# Nanobody design against an RNA-binding protein from Thermotogaceae

Target: MPTDDEELVQQLIQIESELDRALEREDFERMNMLLEQRELLLKTLSKIPEELANNIIEADRVRLEKMKNFMENIKNQALQTRTSQAALKSYSNLQEGTKLDERK

Starting nanobody, numbered sequentially: QVQLQESGGGLVQAGGSLRLSCAASGTTASFILAGWYRQAPGKEREFVATIWSNGSTLYADSVKGRFTISRDNAKNTVYLQMNSLKPEDTAVYYCAVKLKGETSRLYWGQGTQVTVSS

Structure prediction before any mutation:
Amino acid sequence: MPTDDEELVQQLIQIESELDRALEREDFERMNMLLEQRELLLKTLSKIPEELANNIIEADRVRLEKMKNFMENIKNQALQTRTSQAALKSYSNLQEGTKLDERK
Amino acid sequence: QVQLQESGGGLVQAGGSLRLSCAASGTTASFILAGWYRQAPGKEREFVATIWSNGSTLYADSVKGRFTISRDNAKNTVYLQMNSLKPEDTAVYYCAVKLKGETSRLYWGQGTQVTVSS
């Protein structure tokens, strides 16, 4: 038998479904494990069906956008906390000028 | 030279349980991945479950919540605990492994019959 690609493709399809479920639940530890599995499968496969490869690329684009939105929400929550702290203590824990100095 | 031996199959009533084992011999290499596939008469072999060297697992939707894959790295053995068995689970179950240091090939066992009666 030259390859076991059909069996590994079945695993790959299941991984793609699990990635979407994990992202919906914001289970990023599970996502990392699934991405490691996917990487190992992709290195093992002799050939990936073109349609599946295209679907993975498009799915990753959508997943990345959803993750960016999640991170932006966390950043906004952190900024609200930092703003409240700054109002109480002026600037003692924040270094806004440091970022401007680094750009120069 | 590498041999996989499945065991634990048999006849069981619906709702029952079985535990499959797959032991590797003829190698000292550890598993990168190990798993189970099954084939019912007249159907293609289908994915059931895998476990990876980092301990993570993957299951087909048809078996989630009922089957549990595990492994004993010291014995190069992988297990499939099958609970709440259904007639639809009737198949020959095959163990498949990919060994560290090997390229592109899965090693396959000879299969063990699981028959679930209604």

All structures and binding effects described here were computed rather than measured.

## L33P

The first candidate changed the nanobody's Leu33, a CDR1 residue that only grazed the target's Gln11 and Leu41. It scored far below the starting design, which remained the incumbent. No reliable binding pose emerged. Proline restricts the backbone and lacks an amide hydrogen, so it may have distorted the end of the loop.

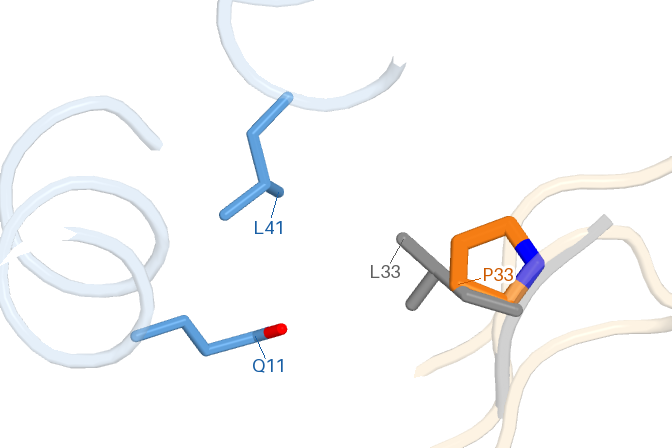
L33P overlaid on the incumbent's pose near target Gln11 and Leu41, with the old side chain gray, the new one orange and target residues blue. In every panel, a dashed line is a polar contact in that particular model; the text goes by what most predictions agree on, which may be fewer bonds.

## L58Y

Leu58, in CDR2, packed against the target's Gln11, Gln14 and Ile15. With tyrosine there, predicted binding was greatly reduced. The nanobody could not be placed with confidence, perhaps because a long, rigid ring did not fit the space leucine had filled.

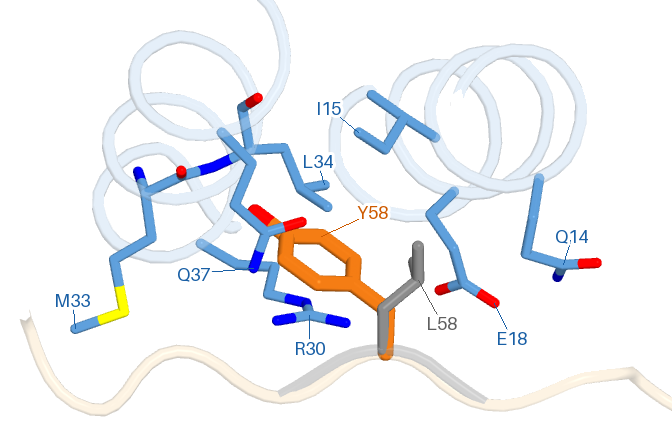
L58Y overlaid on the incumbent's pose, with target residues including Gln14, Ile15 and Leu34.

## W52T

Trp52, also in CDR2, lay against Gln37, Leu40 and Leu41 on a target helix. Threonine made the modelled interaction much weaker and left the pose uncertain. A small polar side chain probably could not cover the two exposed leucines.

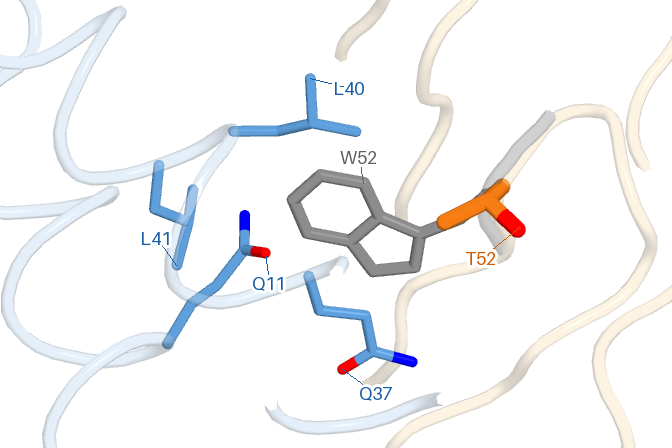
W52T overlaid on the incumbent's pose beside target Gln37, Leu40 and Leu41.

## L106N

In CDR3, Leu106 packed on the target's Asp4 and hydrogen-bonded to it through the backbone. The asparagine candidate scored far below the incumbent and had no dependable pose. Since the two side chains are similar in size, the loss of nonpolar surface was a likely cause.

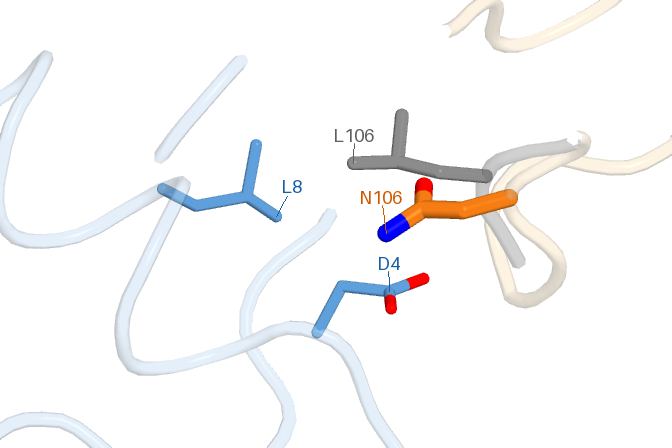
L106N overlaid on the incumbent's pose near target Asp4 and Leu8.

## L58A and R105S

This candidate shortened both Leu58, on the target's Gln11, Gln14 and Ile15, and CDR3's Arg105, which brushed the target's Asp4. Predicted binding was sharply reduced, and no convincing complex formed. Lost packing at position 58 was a plausible cause, but the effects of the two changes could not be separated.

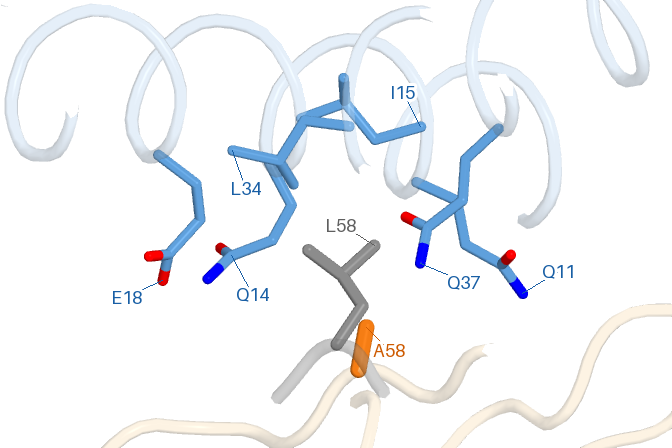
L58A with nearby target residues including Gln11, Gln14 and Ile15.

## K100E and E102P

Neither Lys100 nor Glu102, both in CDR3, made lasting contact with the target. The candidate changing both scored above the incumbent and replaced it, so these changes were carried forward.

The new residues also stayed clear of the target, so contacts did not explain the gain. Proline may have stiffened the loop, or the shifted charges may have helped, but neither change was tested alone.

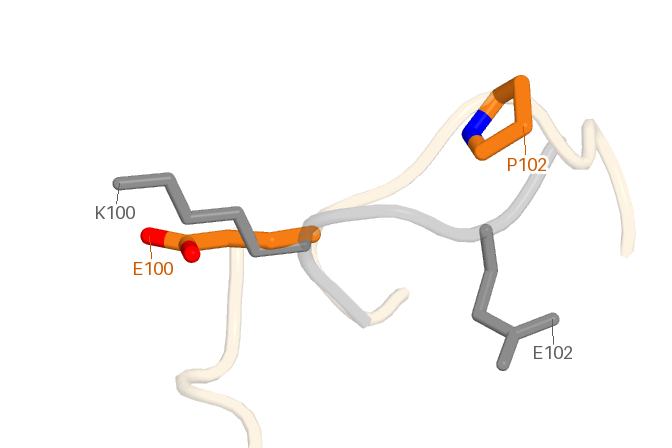
K100E and E102P, with no target residue close enough to be drawn.

## L106I

In the new incumbent, Leu106 packed on the target's Leu8 as well as Asp4. Swapping it for its isomer, isoleucine, made the modelled interaction far weaker.

Ile106 kept the Asp4 contacts but lost Leu8, and the nanobody's Phe47 stopped packing on the target's Gln10. Isoleucine branches closer to the backbone, which suggested that shape mattered here along with hydrophobicity.

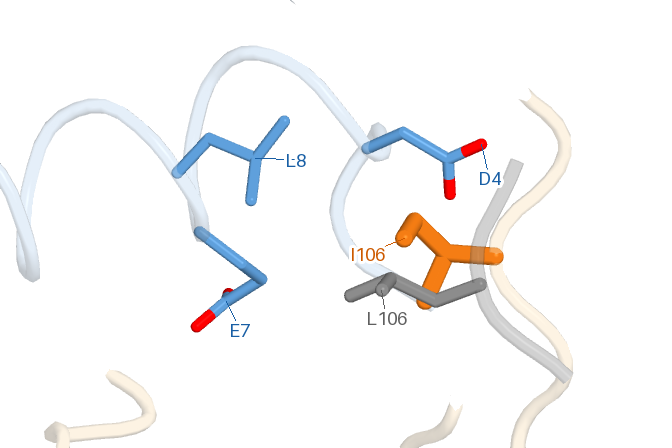
L106I beside target Asp4, Glu7 and Leu8.

## N54D and L106Y

Asn54, in CDR2, hydrogen-bonded to the target's Glu36, while Leu106 rested on the target's Asp4 and Leu8. Changing both gave a candidate that scored far below the incumbent, without a trustworthy pose. Aspartate would put a negative charge beside Glu36, and tyrosine would add bulk near Leu8. Either could have contributed.

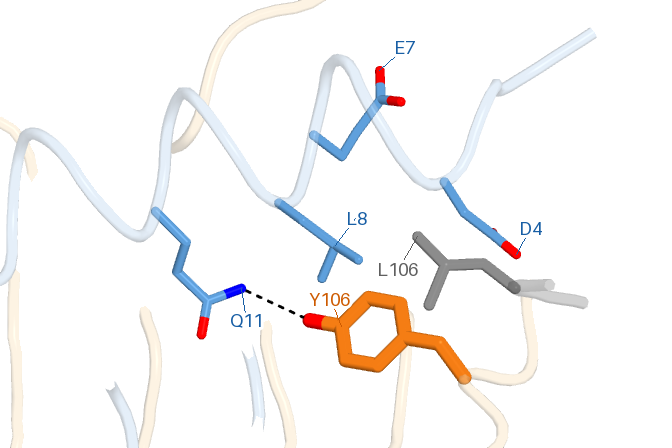
L106Y with target Asp4, Glu7, Leu8 and Gln11.

## S104D

Ser104, in CDR3, sat against the target's Thr44. Predicted binding was reduced by aspartate, which made only glancing contact with that threonine. A carboxylate is costly to strip of water and may have been poorly suited to this neutral spot on an acidic target.

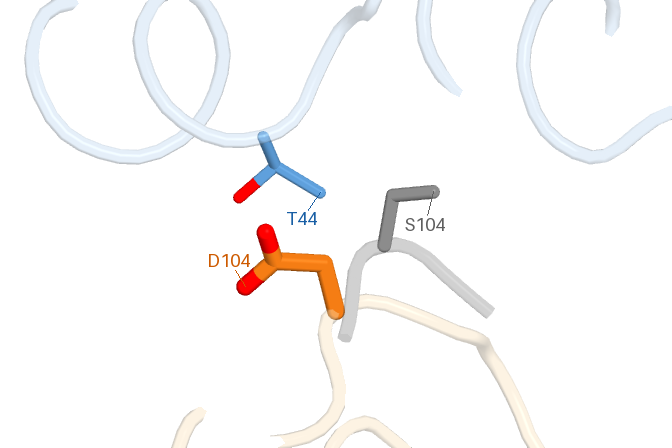
S104D next to target Thr44.

## L106Y

Here tyrosine was the only change, replacing the leucine that contacted the target's Asp4 and Leu8. The modelled interaction became much weaker.

Tyr106 still packed on both residues but lost the backbone hydrogen bond to Asp4. The nanobody's Tyr37 also lost its bond to the backbone of the target's Glu7, although its Thr50 gained one to the target's Gln11. The larger ring may have pushed neighbouring groups out of alignment. This change was evidently damaging even without N54D.

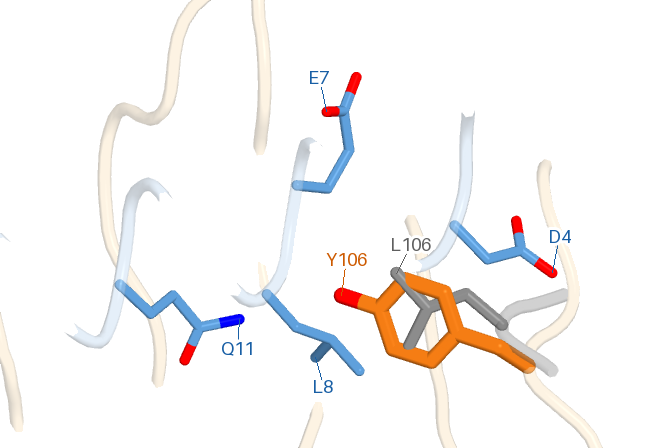
L106Y among target Asp4, Glu7, Leu8 and Gln11.

## L58N and S104D

This candidate altered Leu58, on the target's Gln11, Gln14 and Ile15, together with Ser104, on the target's Thr44. It scored far below the incumbent.

Asn58 gave up leucine's packing and hydrogen-bonded to the target's Arg30 and Gln37, while Asp104 only skimmed the surface. The nanobody's Trp52 gained contacts with the target's Ile15 and Gln37, but framework residues Tyr37, Arg45 and Phe47 lost hydrogen bonds to the target's Glu7 and Gln10, suggesting a shifted pose. S104D alone had cost less, so L58N probably added to the damage.

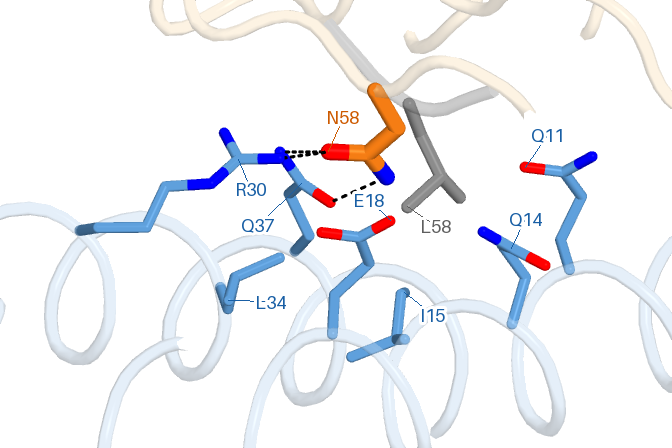
L58N with target residues including Gln11, Ile15, Arg30 and Gln37.

## L33R and L106F

The nanobody's Leu33 lightly touched the target's Gln11 and Leu41, and its Leu106 packed on the target's Asp4 and Leu8. With arginine and phenylalanine in their places, predicted binding was heavily reduced and no pose was well supported. Both new side chains may have been too large, although neither change was isolated.

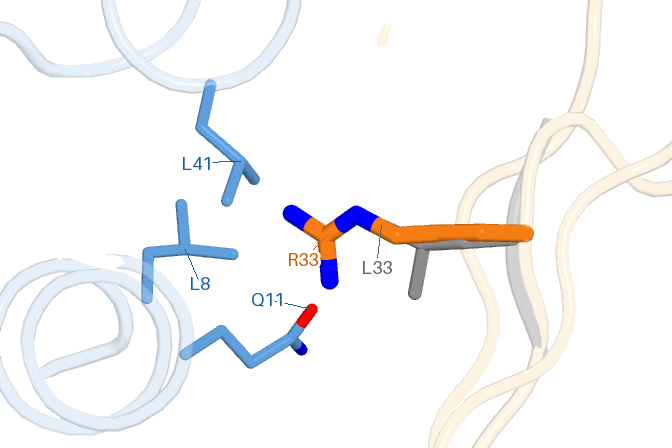
L33R overlaid on the incumbent's pose near target Leu8, Gln11 and Leu41.

## W52F

Phenylalanine replaced the tryptophan covering the target's Gln37, Leu40 and Leu41. Predicted binding was improved, and this candidate became the incumbent.

Phe52 kept the same packing partners. Nearby, the nanobody's Thr50 gained a hydrogen bond to the target's Gln11, and its Thr57 backbone gained one to the target's Gln37. The smaller ring may have let CDR2 settle closer while still covering the leucines.

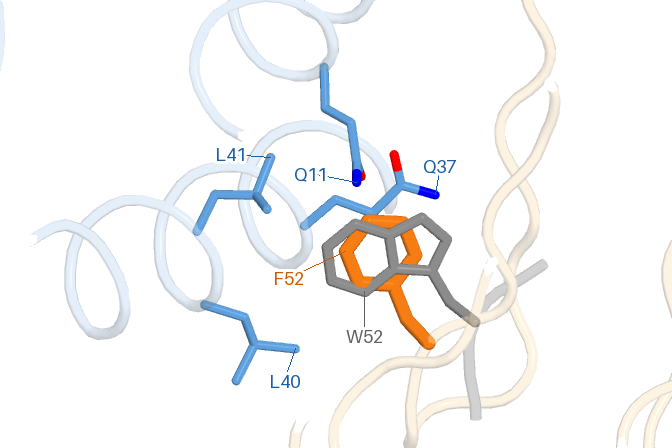
W52F beside target Gln11, Gln37, Leu40 and Leu41.

## S56H

Ser56, in CDR2, packed on the target's Met33 and hydrogen-bonded to its Gln37. The histidine candidate scored far below the incumbent.

His56 retained the packing but not the hydrogen bond. The nanobody's Thr57 also lost its backbone bond to the target's Arg30, and Leu58 lost a contact it had by then made with the target's Glu18. The bulkier ring probably displaced this stretch of CDR2.

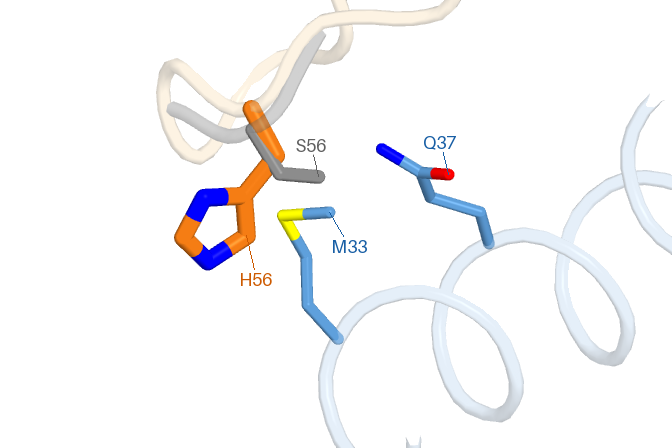
S56H next to target Met33 and Gln37.

## F52S

Serine replaced Phe52, the ring lying on the target's Gln37, Leu40 and Leu41. The modelled interaction grew far weaker, with no credible pose. As with threonine, a small polar residue presumably left the hydrophobic patch uncovered.

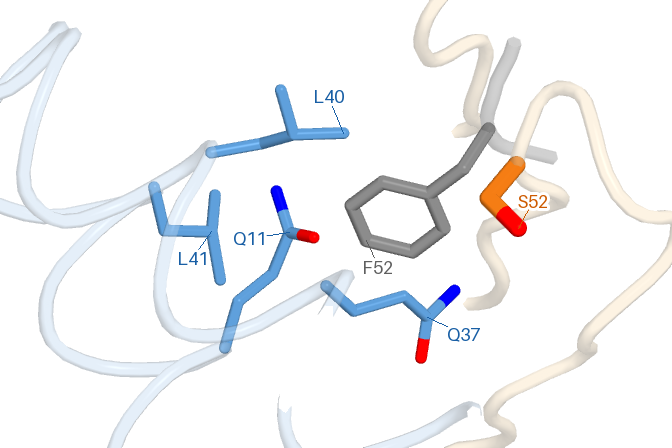
F52S with target Gln11, Gln37, Leu40 and Leu41.

## K98L

Lys98, near the start of CDR3, packed on the target's Thr44. Leucine greatly reduced predicted binding and left the nanobody's placement unresolved. That contact alone did not explain so large a loss. Lysine's reach, or its positive charge near an acidic target, may have mattered.

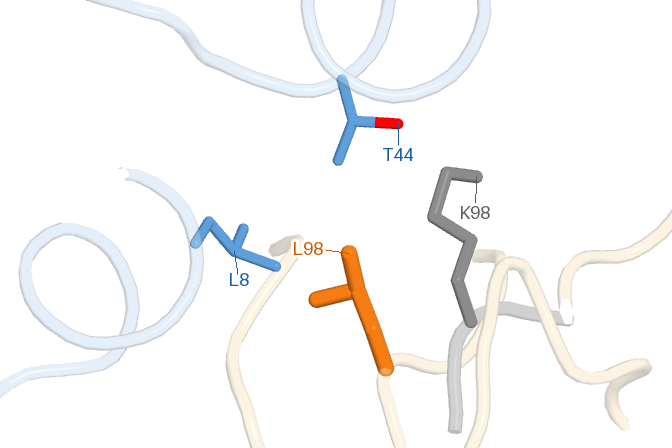
K98L near target Leu8 and Thr44.

## The final design

The best design carried W52F, K100E and E102P. It scored far above the starting nanobody, and its interface was predicted with moderate confidence.

Final sequence: QVQLQESGGGLVQAGGSLRLSCAASGTTASFILAGWYRQAPGKEREFVATIFSNGSTLYADSVKGRFTISRDNAKNTVYLQMNSLKPEDTAVYYCAVKLEGPTSRLYWGQGTQVTVSS

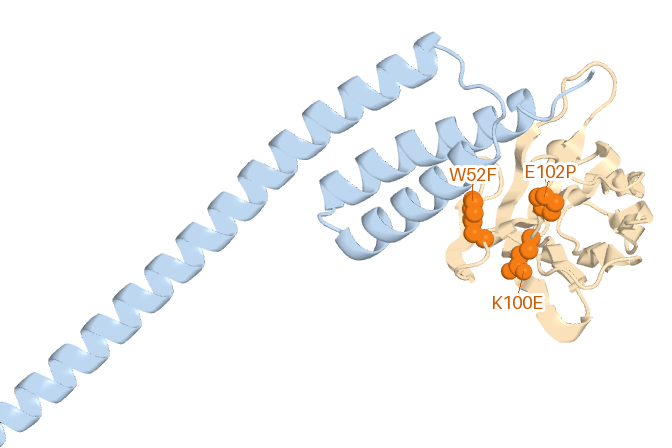
The final complex, with the target pale blue, the nanobody pale orange and the side chains that differ from the start as orange spheres.

## What this target wants from a binder

The predictions favored an aromatic ring at nanobody position 52 over the target's Leu40 and Leu41, with phenylalanine ahead of tryptophan. They favored leucine at 58, against the target's Gln11, Gln14 and Ile15, and at 106, against its Asp4 and Leu8. Serine was preferred at 56 and 104, and lysine at 98. Glu100 and Pro102 helped as a pair without steadily touching the target.

The nanobody's framework also carried much of the modelled interface, though it was never varied. Tyr37, Arg45, Phe47 and Trp108 engaged the target from Asp4 to Gln14, while Asp61 and Lys64 formed salt bridges with the target's Arg21 and Glu18, respectively.

The predictions argued against small polar residues at 52, added bulk at 56, 58 or 106, proline at 33 and aspartate at 104. Even isoleucine was a poor substitute at 106, so the favored side chains appeared to need the right shape as well as suitable chemistry.